# Minibinder mutants against immunity protein 26

The target was immunity protein 26 of a polymorphic toxin system from Gammaproteobacteria, possibly a single domain of it. Its binding site combined an extended loop, whose backbone was available for pairing with a strand, with neighboring loops and helices.

Target sequence: MTKKKIDINIGDVFVIPLENGDCYSVGVVVEITPEALNSVLCGFYDVKLNSTNEYSYETIGNLISIQFVTPDLLKNGQWMIVGHSTPLNPNDFFDFDGIKKKRYIGVEIEGSAIIRKFLSAYHGLHHWNCYYKDDYFDGLLLNPRNKPSNIYLIEK

Starting minibinder, 77 residues: MDVILRPMEDGTVTLDVIFDGELVNTVTIDVEGAKEKDFEDDEDEGILILEYSNVIVIIVIDEDGEVTRTVIPIPEN

All structures and binding effects described here were computed, and experiments would be needed to confirm them.

In the starting model, the binder's first strand lay along the extended loop, with Val3, Leu5 and Pro7 making backbone hydrogen bonds to target Gly111, Ile109 and Gly106, respectively. Each mutant was built from and compared with the template, meaning the best design up to that point.

## The first strand and the surrounding sheet

Binder Leu5 was mutated to Val. The leucine had rested against target Ile109, in addition to bonding with its backbone. The sequence containing Val5 was predicted to bind more loosely, and it was set aside. No reliable bound arrangement emerged, so the reason could only be inferred: valine, shorter and branched closer to the backbone, may have covered the target isoleucine less well.

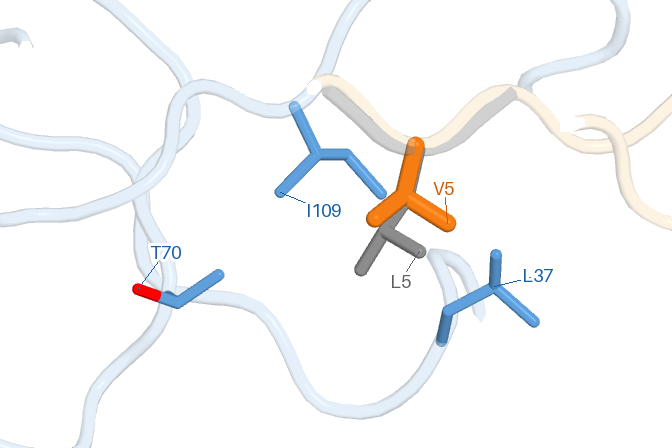
Binder Leu5 to Val, with the old side chain in gray, the new one in orange, and target Leu37, Thr70 and Ile109 in blue. Dashes in these pictures mark polar contacts in a single prediction; the discussion ignores those that don't recur across predictions.

Binder Pro7, whose ring lay against target Leu37 and Val107, was mutated to Trp. This variant lost predicted affinity and was not kept. Its position on the target was uncertain, but the large indole plausibly did not fit the space that the compact proline had occupied.

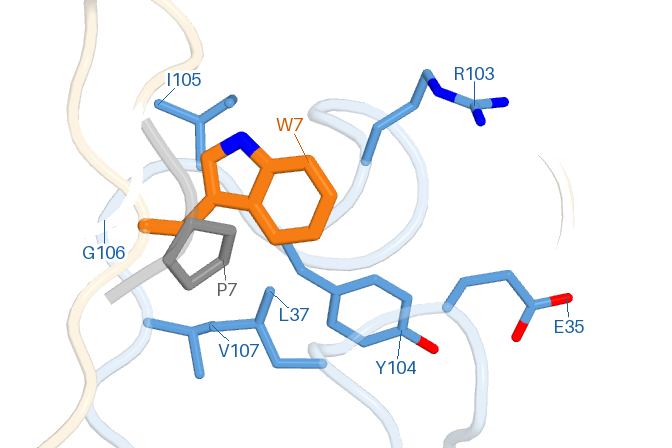
Binder Pro7 to Trp, near target Leu37, Tyr104, Ile105, Gly106 and Val107.

Binder Met8 to Ile was combined with Lys37 to His. The methionine had only grazed target Ile105, and the lysine, on the fourth strand, had no lasting partner. Swapped into the template, the pair severely impaired modelled binding and was dropped. The mutant could not be placed with confidence. The sparse original contacts did not explain so large a loss, and neither mutation could be blamed individually.

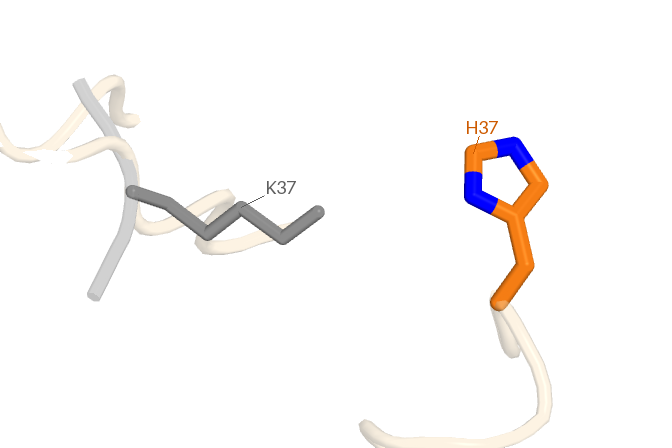
Binder Lys37 to His, with the mutant laid onto the template's pose and no target residue close enough to draw.

Binder Ile18, which sat on the second strand against target Tyr131 and Tyr132, was mutated to Ala. The computed verdict was detrimental, so Ile18 stayed. There was no dependable complex to inspect, although a lone methyl group would probably have left much of the two aromatic rings uncovered.

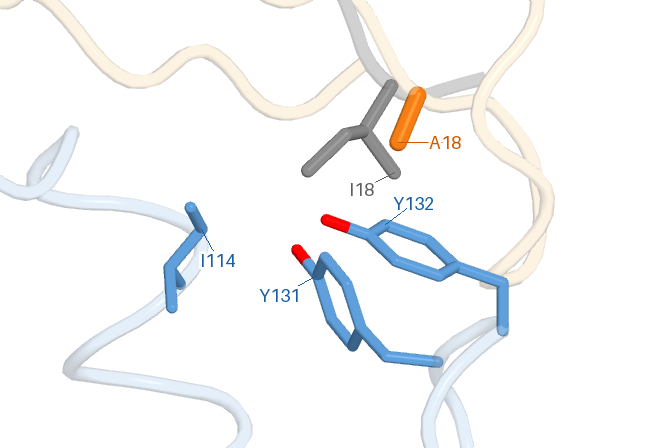
Binder Ile18 to Ala, near target Ile114, Tyr131 and Tyr132.

## The fourth strand and its flanking loops

Binder Glu36 to Leu and Asp44 to Glu were made together, in the loops at either end of the fourth strand. Glu36 had brushed target Asn38, while Asp44 had made no consistent contact. The sequence containing both was predicted to bind more tightly and became the template.

Leu36 lightly touched target Leu37 and Asn38, and Glu44 still had no steady partner. Farther away, binder Asp2 gained a salt bridge to target Lys117. A nonpolar side chain may have suited the neighborhood of target Leu37 better than a carboxylate, but the two mutations were not tested separately.

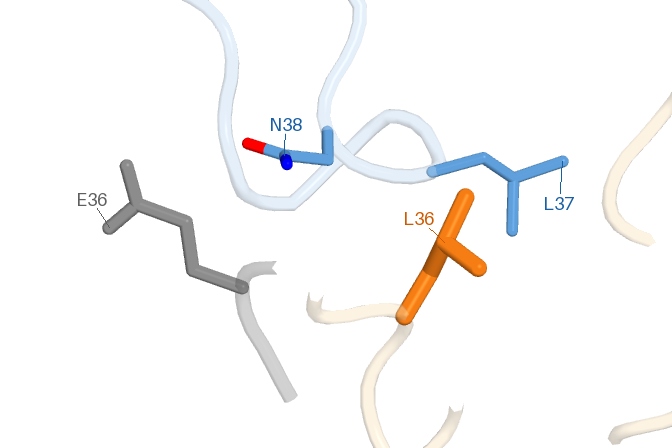
Binder Glu36 to Leu, near target Leu37 and Asn38, with the old binder laid onto the new pose.

Binder Phe39, then in contact with target Thr70 and Asp72, was mutated to Gln. The variant kept roughly the same predicted affinity, and the template was unchanged. Glutamine made only glancing contacts with target Lys5, Thr70 and Pro71, which suggested that the aromatic packing had offered little net benefit.

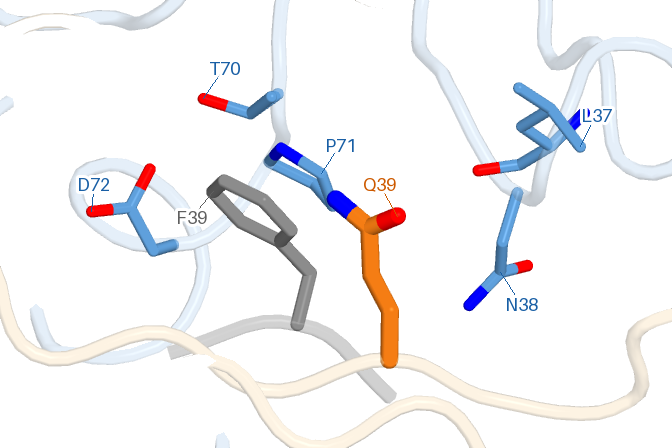
Binder Phe39 to Gln, near target Leu37, Asn38, Thr70, Pro71 and Asp72.

Binder Glu40 was mutated to Ile. It had formed a salt bridge with target Lys3 in the starting model but had no persistent contact in this template. The swap did not appreciably alter modelled binding and was not carried forward. Isoleucine found no partner either, so the position appeared to contribute little.

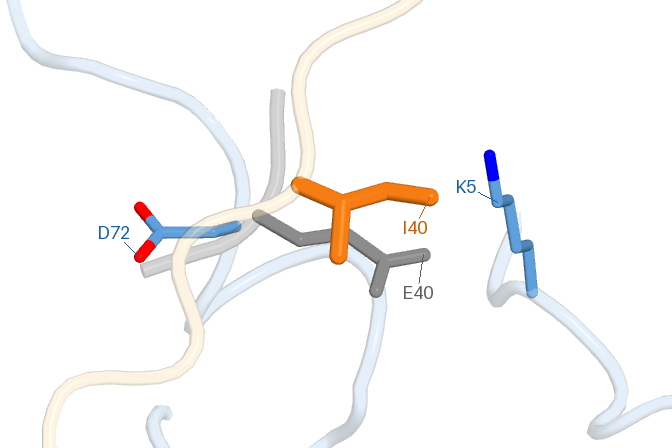
Binder Glu40 to Ile, near target Lys5 and Asp72.

## Along the target's loops

Binder Ile4, nestled against target Glu108, Ile114 and Tyr136, was mutated to Lys. The predicted effect was inconsequential, and Ile4 was retained. Lysine lay along target Glu108 and Glu110, forming a salt bridge with the former and a hydrogen bond with target Tyr136. These polar interactions probably offset the lost hydrophobic contact with target Ile114.

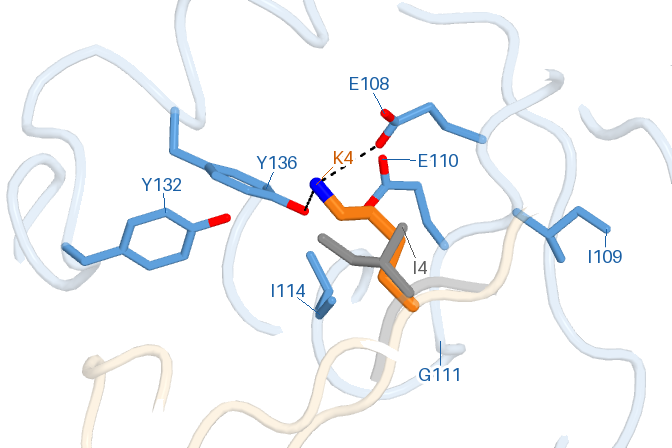
Binder Ile4 to Lys, near target Glu108, Glu110, Ile114 and Tyr136.

Binder Pro7 to Ile was paired with Leu36 to His. The proline had contacted target Leu37 and Val107 and bonded to the Gly106 backbone, while the leucine had skimmed target Leu37 and Asn38. The sequence containing both bound with about the same computed tightness and was not adopted.

Ile7 reached target Ala36, Leu37, Tyr104 and Ile105 and added a backbone hydrogen bond to Val107, while His36 settled against target Leu37. Elsewhere, binder Glu9, Asp41 and Glu43 picked up contacts with target Ile105, Asp72 and Thr70, respectively, and binder Phe39 left target Asp72. The extra contacts brought no net advantage, though opposing effects of the two mutations remained possible.

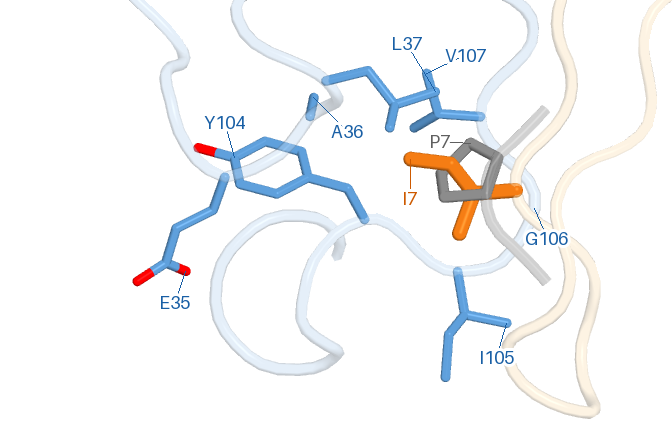
Binder Pro7 to Ile, near target Ala36, Leu37, Tyr104, Ile105, Gly106 and Val107.

Binder Lys37, now in faint contact with target Asn38, was mutated to Ile. The variant essentially kept its predicted affinity, so Lys37 remained. Ile37 had no stable target contact. Binder Leu36 gained a backbone hydrogen bond to target Leu37 and packing against Thr70, and binder Glu9 met target Ile105, but binder Pro7 lost its hold on target Leu37. These shifts may have balanced out.

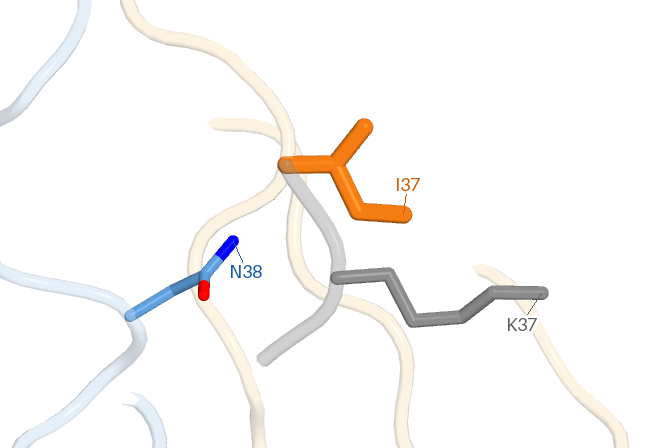
Binder Lys37 to Ile, near target Asn38.

## Around target Leu37, Thr70 and Asp72

Binder Asp41 was mutated to Tyr. Its carboxylate had sat close to another negative charge, target Asp72. Introduced into the template, the mutation boosted predicted binding and was carried forward.

Tyr41 leaned on target Thr70. Binder Phe39 exchanged its contact with target Asp72 for one with Leu37 and a backbone hydrogen bond to Asn38, and binder Asp38 also bonded to that asparagine. The gain likely reflected the new aromatic packing and these adjustments, perhaps helped by reduced charge repulsion.

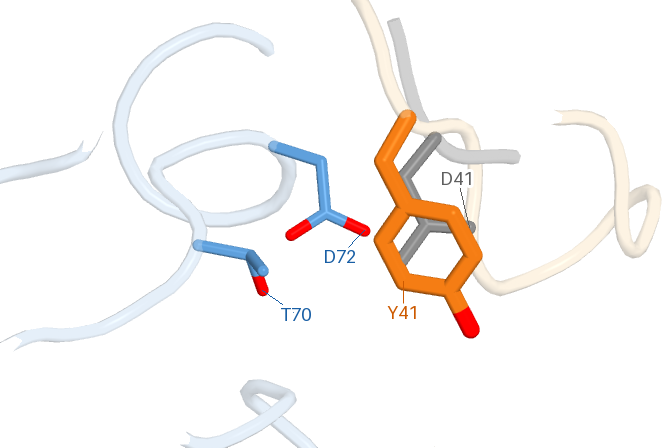
Binder Asp41 to Tyr, near target Thr70 and Asp72, with the old binder laid onto the new pose.

Binder Pro7 to Ile was next combined with Ile29 to Val. Pro7 had retained its contacts with target Leu37, Gly106 and Val107, whereas Ile29, on the third strand, had no regular partner. The computed verdict was detrimental, and both were discarded.

Ile7 touched target Ala36 and Leu37 and kept the Gly106 backbone bond, but did not pack against Val107. Val29 stayed unengaged, and binder Leu5 regained packing with target Ile109. Either the altered fit at position 7 or weaker packing within the binder could have been responsible.

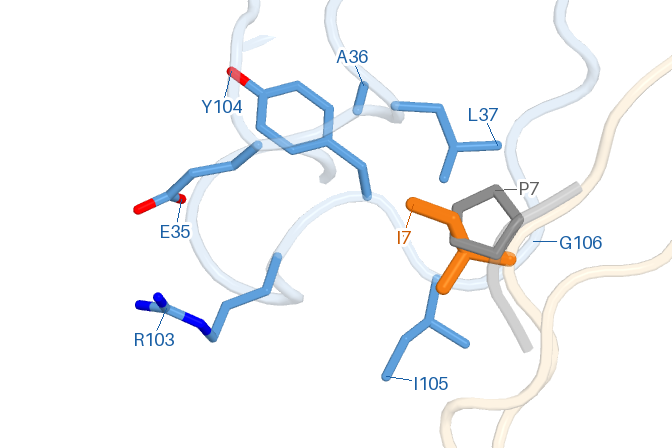
Binder Pro7 to Ile, near target Ala36, Leu37, Tyr104, Ile105 and Gly106.

Binder Phe39, now against target Leu37 with a backbone hydrogen bond to Asn38, was mutated to Ser. The sequence containing Ser39 was predicted to bind far more tightly and became the template.

Serine preserved both interactions and added a hydrogen bond to the backbone of target Leu37. Its short side chain probably held the hydroxyl at a suitable distance. The longer glutamine had not helped, albeit on an earlier template, so polarity alone seemed insufficient.

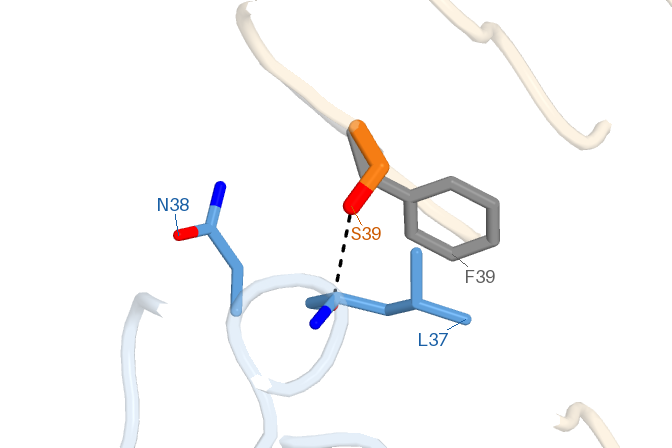
Binder Phe39 to Ser, near target Leu37 and Asn38.

## Facing target Glu108 and Asp72

Binder Ile4, still against target Glu108, Ile114 and Tyr136, was mutated to Trp. The variant lost a great deal of predicted affinity and was rejected. No trustworthy pose was obtained. Since flexible lysine had been tolerated here, the likely difficulty was fitting a broad, rigid ring beside the paired backbones.

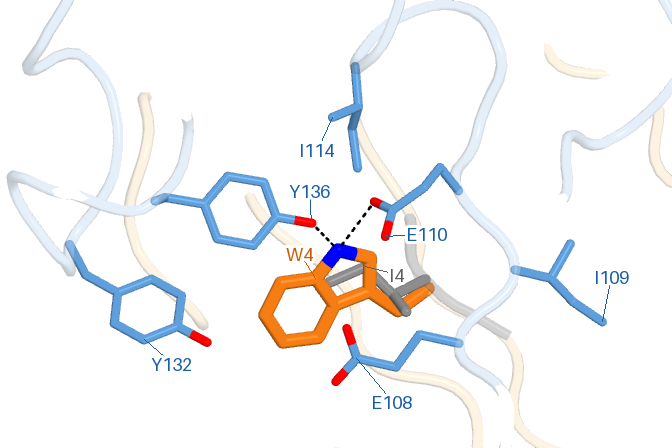
Binder Ile4 to Trp, near target Glu108, Ile114, Tyr132 and Tyr136.

Binder Arg6 to His was combined with Glu43 to Lys. Arg6 had formed a salt bridge with target Glu108. Glu43 had lain against target Ser112 and Ala113, bonded to the Ala113 backbone, and made a backbone hydrogen bond to the like-charged target Asp72. Swapped into the template, the pair greatly impaired modelled binding and was not kept.

His6 still touched target Glu108 but formed no salt bridge. Lys43 kept the Asp72 bond and Ala113 packing on the target, but lost the Ser112 contact and the Ala113 hydrogen bond. The missing polar interactions probably outweighed new packing by binder Asp2, Leu5 and Pro7, though each mutation's share was unknown.

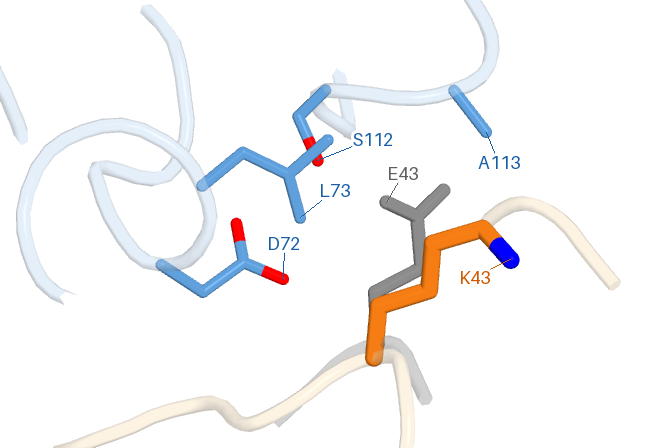
Binder Glu43 to Lys, near target Asp72, Leu73, Ser112 and Ala113.

Binder Tyr41, resting on target Thr70, was mutated to Ala. The predicted verdict was strongly detrimental, so Tyr41 stayed. Alanine scarcely reached target Asp72. Binder Pro7 and Ser39 lost packing with target Tyr104 and Leu37, respectively, although binder Leu36 gained it with the latter. Because alanine is also uncharged, tyrosine apparently did more than remove the original repulsion.

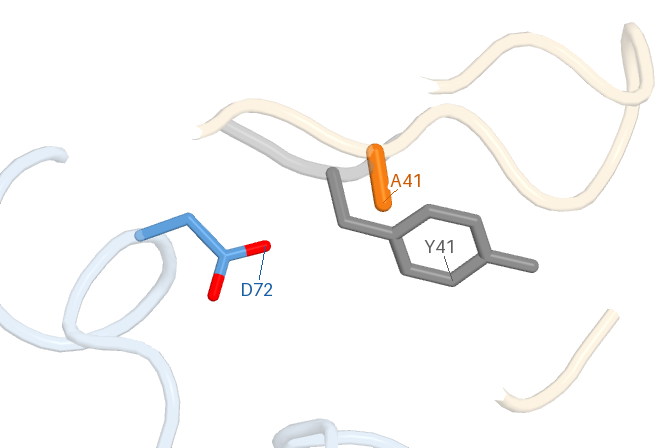
Binder Tyr41 to Ala, near target Asp72, with the old binder laid onto the new pose.

## The whole interface

The best design carried Glu36 to Leu, Phe39 to Ser, Asp41 to Tyr and Asp44 to Glu. Its predicted binding was far better than that of the starting design, and its interface was modelled with confidence.

Final sequence: MDVILRPMEDGTVTLDVIFDGELVNTVTIDVEGAKLKDSEYDEEEGILILEYSNVIVIIVIDEDGEVTRTVIPIPEN

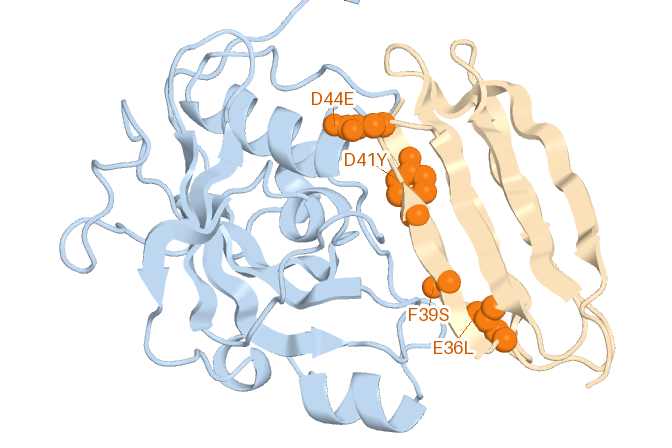
The final complex, with the target in pale blue, the binder in pale orange, and side chains that differ from the start as orange spheres.

The predictions favored a first strand paired with the target backbone between Gly106 and Gly111. On that strand they favored Ile or Lys at position 4, Leu over Val at 5, and compact Pro at 7. Binder Asp2 and Arg6 supplied opposite charges to target Lys117 and Glu108, while binder Ile18 provided hydrophobic bulk against target Tyr131 and Tyr132.

On the fourth strand, they favored a small hydrogen-bonding Ser39 beside target Leu37 and an aromatic Tyr41 against target Thr70. In the flanking loops, binder Leu36 and Glu44 were supported only as a pair, with Glu44 bonding to target Gln78 in the final model. The predictions argued against tryptophan at binder positions 4 or 7, alanine at 18 or 41, and the combinations of His6 with Lys43, Ile8 with His37, and Ile7 with Val29.